# Designing a minibinder against a bacterial GDP-mannose pyrophosphatase

Target sequence: MDLKETQLSSEPIFQGTFINIARDTIRLPNGNESTRVVIRHPGAACVLAVTDNDEVVLVRQWRYACDQALLELPAGKLDTGEDPAVCALRELAEETPYTADSVKLLHTFYTAPGFCDELMYLYQAEGVREGSTLQNDDDEFTETVLMSREEVKAALKNNQVSDGKTLAGLQYWLLNT

Starting binder: GRARRRRRRGYSPRERRQVARRRRRLRKLLRFVEAFIPHLREKLKSGDGDDDNDREMFALLLRSARNIRKQLREL

Predicted starting complex, target first:
Amino acid sequence: MDLKETQLSSEPIFQGTFINIARDTIRLPNGNESTRVVIRHPGAACVLAVTDNDEVVLVRQWRYACDQALLELPAGKLDTGEDPAVCALRELAEETPYTADSVKLLHTFYTAPGFCDELMYLYQAEGVREGSTLQNDDDEFTETVLMSREEVKAALKNNQVSDGKTLAGLQYWLLNT
Amino acid sequence: GRARRRRRRGYSPRERRQVARRRRRLRKLLRFVEAFIPHLREKLKSGDGDDDNDREMFALLLRSARNIRKQLREL
């Protein structure tokens, strides 16, 4: 069975600074028409950065949509034309006191494909060190959190990490390094 | 030569503030990328950075700088 759904028309609902929402009329695999409300996103990068003391660099940040602070990998959305690897380096340096020499792509994945096409690029940082010269934008506030492997294992077991990209990166770290 | 004027007609005060914020962010990013390029070039030159990943990152940084400069010109 071909699962493809074919766009028949697209109606813009909201056009924001980086979020665009449309209502599409589509054709289902059975030939019937239906509607999909979709969010278009520029994509994002996140970074698994580990210190010389084998502690992962995380941030705590208020997530308005979830009405709570979440523990997350350093991350942010791509600027127009920005390479995801550069975005990962930049976001680490902006959100934390740390910087890195380079990053290596581990995975890409959609974060909420039922309604949003945000593609997340998960990187592993190399050459992690203190000495970032960047800072968050005026409207962004983060708290840096360092966690050992044992602290991460406990947090995962106790359901204390509720951000998907962060679950992915932390589990990768514990399973593959 | 004479710089070609960007078509910037009819921006509202809110739109002008958005353009100014984006220009500042692009300049900050350019400074970051440009400061990083010499560091990685030296690492590759000295042999400490023989990793293929470092070479790929260097190429990406150069491309990023070009893209950022282009975006600044188009604002």

Every structure and outcome here is a computed prediction, with nothing measured in the laboratory.

## 1. D50->N and Q71->A

Problem: The starting binder has no reliable modelled placement, so neither its loop residue D50 nor Q71 in helix 2 has known contacts. Do D50->N and Q71->A leave the target more firmly bound in the prediction?

Solution: Yes, more firmly, and this candidate becomes the working design. N50 grazes target E126, and A71 grazes target T80. Removing a negative charge near E126 may ease repulsion, but either swap could be responsible.

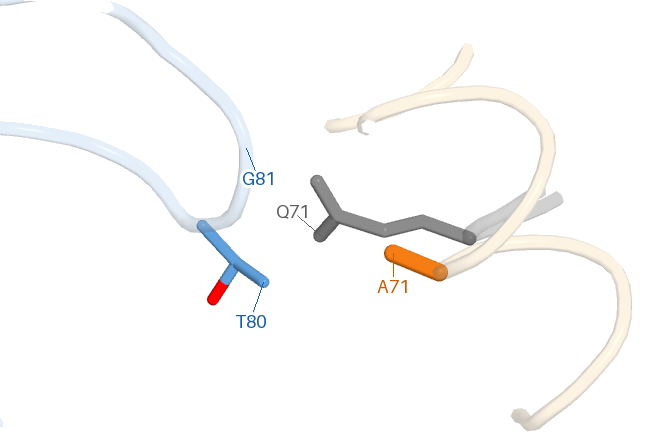
Q71->A near target T80 and G81, with the old side chain gray, the new one orange and target residues blue. The close-ups each come from a single predicted structure, whose polar contacts are dashed; the text follows the consensus of the predictions, so the two can differ.

## 2. L26->P and H39->L

Problem: In binder helix 1, L26 brushes target T80 and H39 has no consistent partner. True or false: L26->P with H39->L strengthens predicted binding.

Solution: False; it gets far weaker, and the binder no longer has a dependable position. Proline lacks the backbone NH that a helix needs, making it the likelier culprit, though neither swap is tested alone.

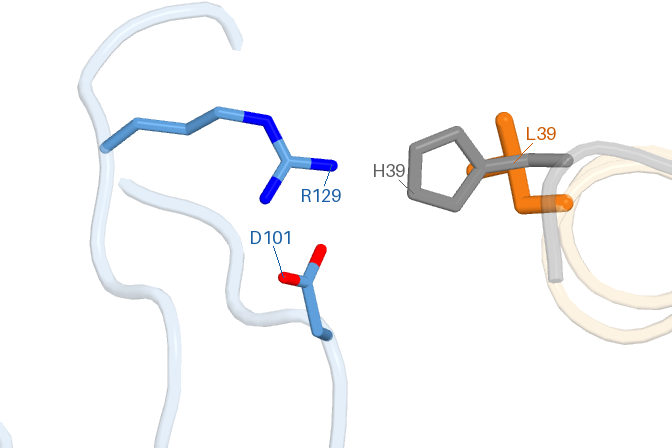
H39->L with target D101 and R129.

## 3. R22->F and L29->M

Problem: In helix 1, R22 hydrogen-bonds to target T80 and L29 rests against target E82. Should I prioritize R22->F with L29->M when choosing binders to make?

Solution: No, deprioritize it; predicted binding falls, and the docking becomes uncertain. Phenylalanine cannot supply arginine's hydrogen bond, and flexible methionine may fit less snugly than leucine. Either could matter.

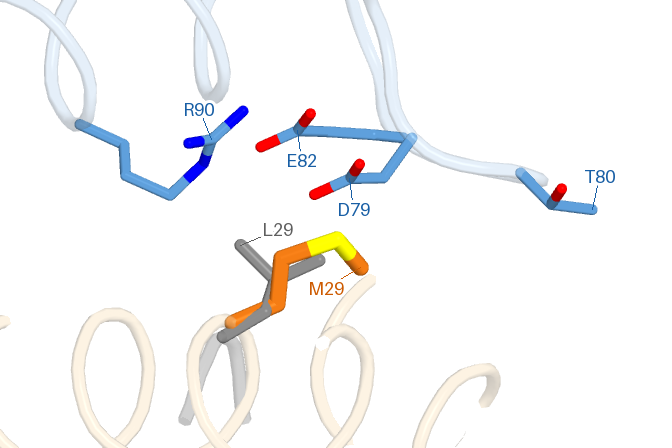
L29->M with target D79, T80, E82 and R90.

## 4. N53->Y and L60->M

Problem: In helix 2, N53 hydrogen-bonds to target S102 and E126, while L60 lies against target D83. I'm curious whether N53->Y with L60->M gives a firmer modelled hold.

Solution: No, a looser one, without a trustworthy binding position. A bulky ring may not fit where asparagine meets the target's strands, but methionine could share the blame.

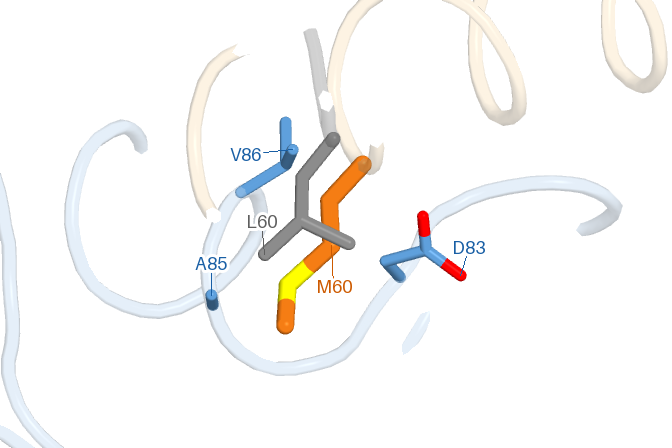
L60->M with target D83, A85 and V86.

## 5. D54->S

Problem: D54 in helix 2 hydrogen-bonds to target S102. True or false: D54->S strengthens predicted binding.

Solution: False; it is essentially unchanged, so D54 stays. The shorter serine finds no lasting partner, and binder K28 loses a salt bridge to target E94. Neither contact appears decisive here.

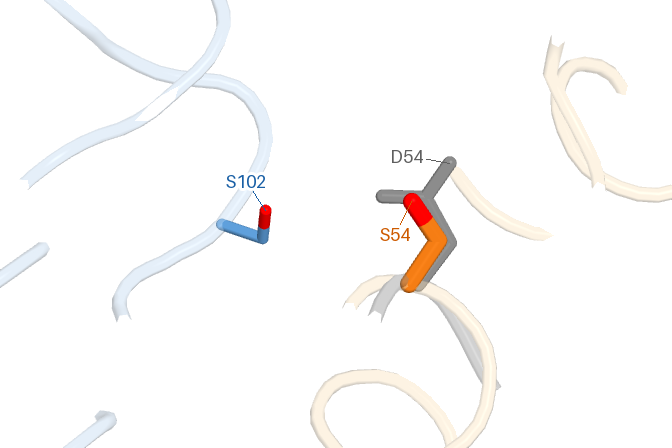
D54->S with target S102.

## 6. L29->I

Problem: Binder L29 touches E82 in a target loop. Should I prioritize L29->I?

Solution: Yes; predicted binding rises, and this becomes the working design. I29 contacts target D79, E82 and R90. Binder R25 also gains a salt bridge to target E91, and binder S64 meets target V86. Isoleucine branches closer to the backbone, a shape that probably fits better against the carbon portions of these charged side chains.

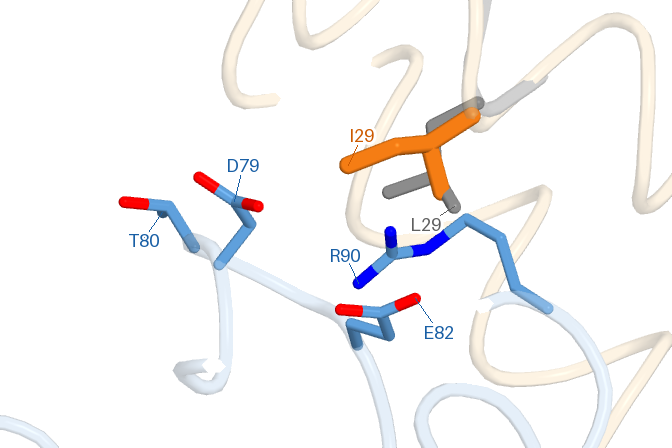
L29->I with target D79, T80, E82 and R90.

## 7. R25->Y

Problem: R25 in helix 1 forms salt bridges with target D79, E91, E94 and D137, although it sits near the target's positive R90. Does R25->Y tighten the predicted grip?

Solution: No, it loosens it. Y25 leans on D79 and hydrogen-bonds to R90, but the salt bridges are gone. Binder K28 loses its bond to the backbone of target Q135, and binder S64 loses contacts with target D83 and V86. A positive charge in this acidic cluster seems worth the repulsion from R90.

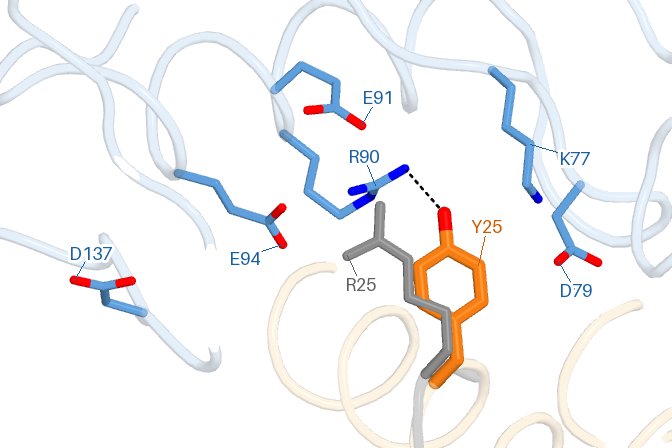
R25->Y with target D79, R90, E91, E94 and D137.

## 8. I29->E

Problem: Binder I29 nestles among target D79, E82 and R90. True or false: I29->E strengthens predicted binding.

Solution: False; it gets far weaker. E29 still touches D79 and R90 but brings negative charge close to D79 and E82, and repulsion is the likely cause. Binder S64 also loses its hold on target D83 and V86, while binder K43 gains contact with target D101.

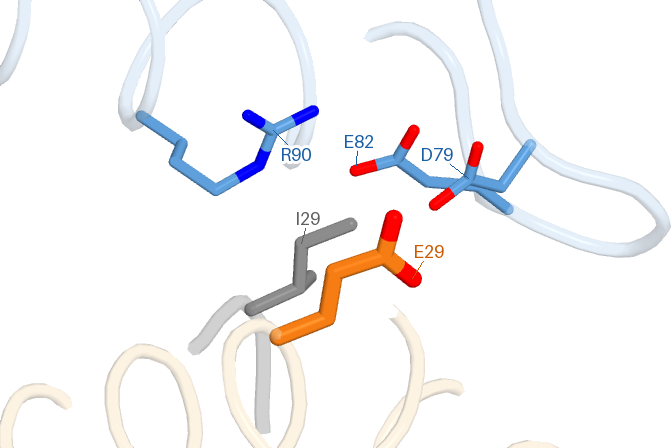
I29->E with target D79, E82 and R90.

## 9. R22->K and L60->A

Problem: Binder R22 hydrogen-bonds to target T80, and binder L60 contacts target D83. Should I prioritize R22->K with L60->A?

Solution: Yes; predicted binding rises, and both swaps enter the working design. K22 and A60 keep the same partners. Binder L26 now sits against target T80 and binder N53 against target K104, though binder S64 leaves target V86. Trimmer side chains may let the helices settle better, but the credit cannot be divided.

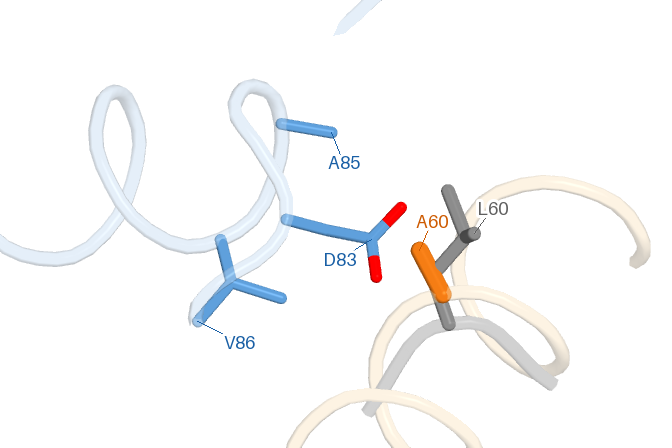
L60->A with target D83, A85 and V86.

## 10. L61->V and I68->N

Problem: In helix 2, L61 rests on target V86 and I68 on target G81. I'd like to know whether L61->V with I68->N holds the target more firmly in the model.

Solution: No, far less firmly. V61 scarcely reaches V86, and N68 has no stable contact. Binder K22 and L26 let go of target T80, and binder D54 of target S102. New contacts from binder S64 to V86 and binder N67 to the G81 backbone do not compensate. Shortening one hydrophobic side chain and making another polar probably loosens the helix's fit.

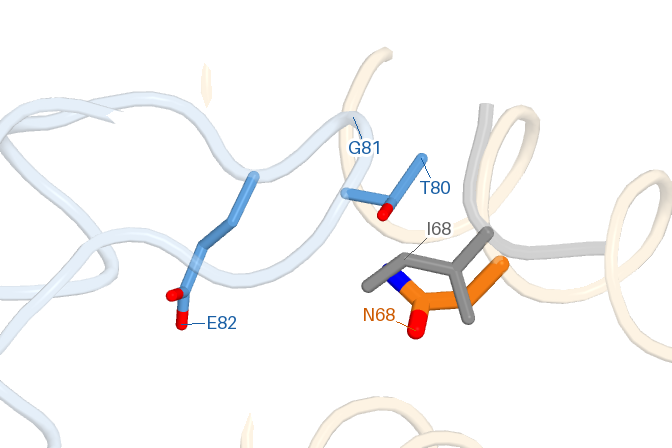
I68->N with target T80, G81 and E82.

## 11. F36->R

Problem: F36 in helix 1 lies against target L89 and D101. True or false: F36->R strengthens predicted binding.

Solution: False; it is essentially unchanged, and F36 stays. R36 only skims target L89 and T99, forming no salt bridge with D101. The ring appears dispensable at this position.

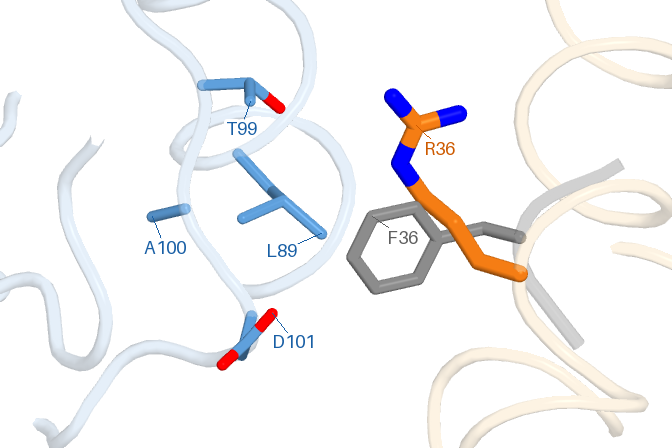
F36->R with target L89, T99, A100 and D101.

## 12. Q18->R

Problem: Q18 in helix 1 lightly touches target T17. Should I prioritize Q18->R?

Solution: There is no particular reason to; predicted binding is about the same, so Q18 stays. R18 makes fuller contact with T17, as binder A71 does with target T80. These contacts may be too peripheral to matter.

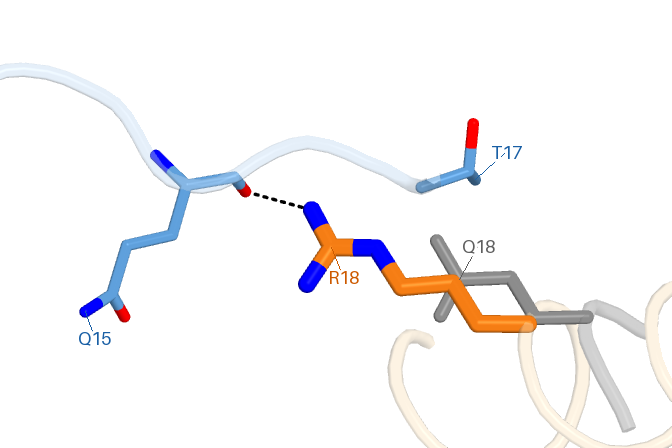
Q18->R with target Q15 and T17.

## 13. Q18->R and S64->T

Problem: Binder Q18 brushes target T17, and S64 in helix 2 hydrogen-bonds to the backbone of target D83. Is the target predicted to be held more firmly with Q18->R and S64->T?

Solution: No, about as firmly, and neither swap is kept. R18 has no regular partner. T64 preserves the backbone bond and adds contact with target E82 and V86, while binder N67 bonds to the target's G81 backbone. However, binder L26 leaves target T80 and binder I68 leaves G81, so gains and losses may cancel.

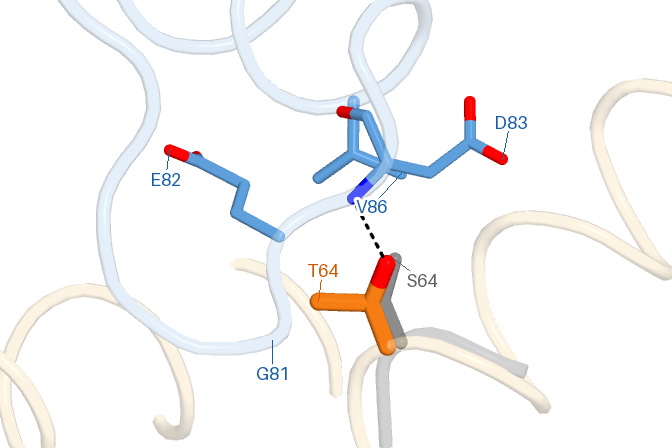
S64->T with target G81, E82, D83 and V86.

## 14. I29->K and F36->P

Problem: Binder I29 contacts target D79, E82 and R90, and binder F36 contacts target L89 and D101. True or false: I29->K with F36->P strengthens predicted binding.

Solution: False; it gets far weaker, and the binder shifts. K29 forms a salt bridge with D79 but presses against positive R90, while P36 makes no lasting contact. Binder F32 and S64 pick up target A93 and V86, but binder K22 and L26 lose target T80, and binder K28 loses target E94. Charge repulsion, a proline-distorted helix or both could be responsible.

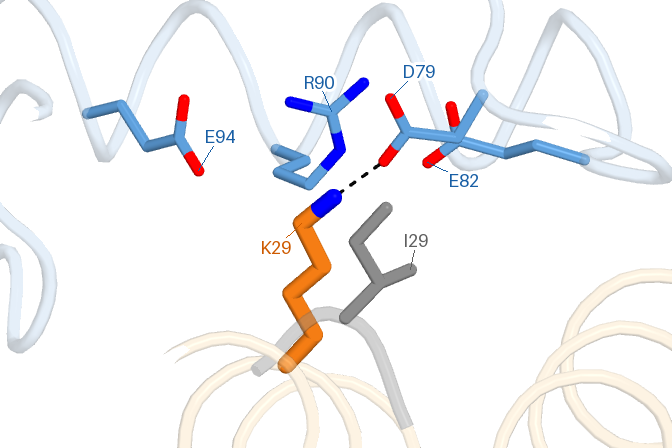
I29->K with target D79, E82, R90 and E94.

## 15. I29->H and F32->L

Problem: Binder I29 sits among target D79, E82 and R90. One helical turn away, F32 covers target L89, R90 and L134. Should I prioritize I29->H with F32->L?

Solution: No, deprioritize it; predicted binding falls sharply. H29 hydrogen-bonds to D79 and touches R90 but misses E82, and L32 no longer reaches L89. Binder K22 and L26 lose target T80, and binder F36 loses target D101. The pair probably fills this surface less well, though the swaps' effects cannot be separated.

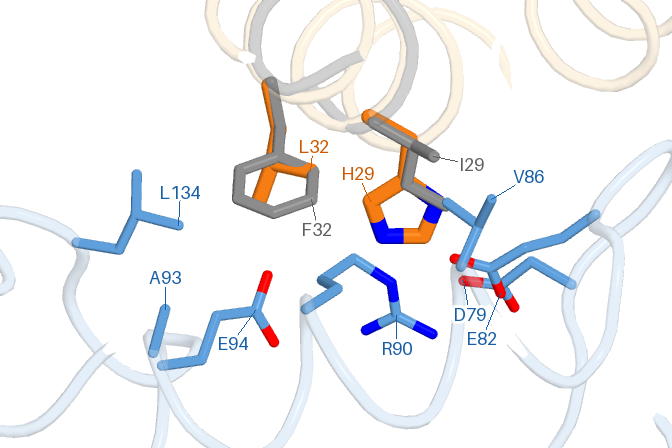
F32->L and I29->H with target D79, E82, V86, R90 and L134.

## 16. A60->L and S64->Y

Problem: Binder A60 touches target D83, and binder S64 hydrogen-bonds to that residue's backbone. I'm curious whether A60->L with S64->Y makes the modelled complex firmer.

Solution: No, far less firm. L60 still touches D83, and Y64 spreads over target G81, E82 and V86 without the backbone bond. Binder K22 and L26 lose target T80, and binder I29 loses E82. The added bulk may pry the binder off this loop. Earlier working designs accommodate L60, so tyrosine is the stronger suspect, though it is not tested alone.

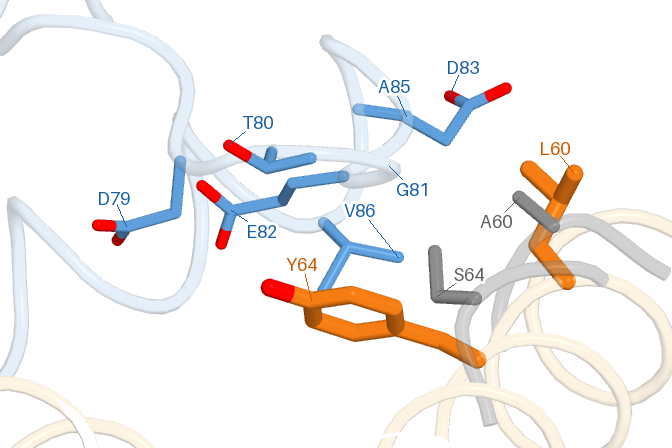
S64->Y and A60->L with target G81, E82, D83, A85 and V86.

## 17. F36->Y

Problem: Binder F36 rests against target L89 and D101. True or false: F36->Y strengthens predicted binding.

Solution: False; it is essentially unchanged, and the working design stands. Y36 keeps L89 and hydrogen-bonds to target T99 and the A100 backbone, while binder D54 loses its bond to target S102. The new bonds may merely replace ones these groups could make with water.

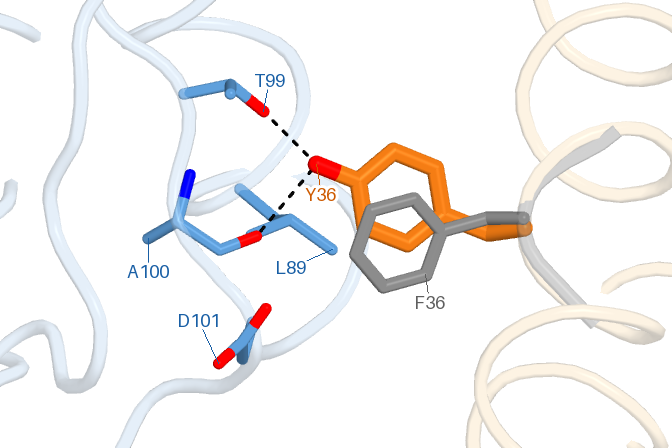
F36->Y with target L89, T99, A100 and D101.

## 18. F36->Y and N53->T

Problem: Binder F36 contacts target L89 and D101. Binder N53 hydrogen-bonds to target S102 and E126 and touches target K104. Should I prioritize F36->Y with N53->T?

Solution: Yes; predicted binding rises, and both swaps are kept. Y36 touches L89 and bonds to the target's A100 backbone. T53 gives up asparagine's hydrogen bonds and sits against K104 and E126. Since F36->Y alone changes little, N53->T appears to make the difference, perhaps through a more compact fit, although it may depend on Y36.

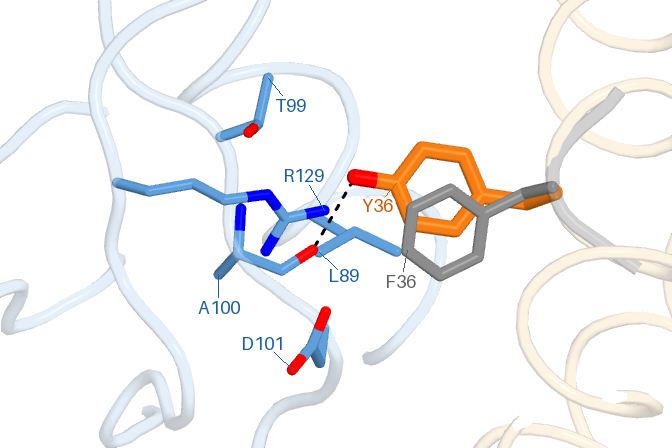
F36->Y with target L89, T99, A100, D101 and R129.

## What this target wants from a binder

Candidate 18 is the best design, predicted to bind far better than the start and with a confidently modelled interface. It carries R22->K, L29->I, F36->Y, D50->N, N53->T, L60->A and Q71->A.

Final binder: GRARRRRRRGYSPRERRQVARKRRRLRKILRFVEAYIPHLREKLKSGDGNDDTDREMFAALLRSARNIRKALREL

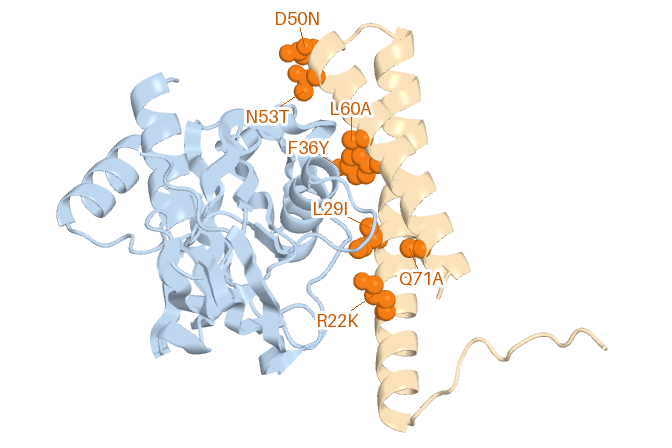
The final complex, with the target pale blue, the binder pale orange and side chains that differ from the start as orange spheres.

The predictions favor positive charges on helix 1 facing the target's acidic residues. Binder R25 pairs with target D79, E91, E94 and D137, flanked by K22 on D79 and K28 on E94 and D137. Binder K43 and R63 add salt bridges to target D101 and D83, though neither is varied.

They also favor well-fitted hydrophobic side chains. Isoleucine is the best residue tried at binder position 29, despite its charged surroundings. Binder F32 covers target L89, R90 and L134, binder M57 and L61 meet target V86, and binder L26 and I68 rest on target T80 and G81. Support for these five comes from modelled contacts or paired swaps.

Compact residues appear to suit the rest of helix 2's contact face: threonine at 53, alanine at 60, and serine or threonine at 64 to bond with the target's D83 backbone. Binder positions 18, 36 and 54 tolerate some change, and an extra contact alone does not ensure a predicted gain.

The predictions argue most directly against a negative charge at 29 and against trading the arginine at 25 for tyrosine. With less certainty, because the swaps come in pairs, they discourage proline within helix 1, bulky rings at 22, 53 or 64, and smaller or more polar residues at 32, 61 and 68.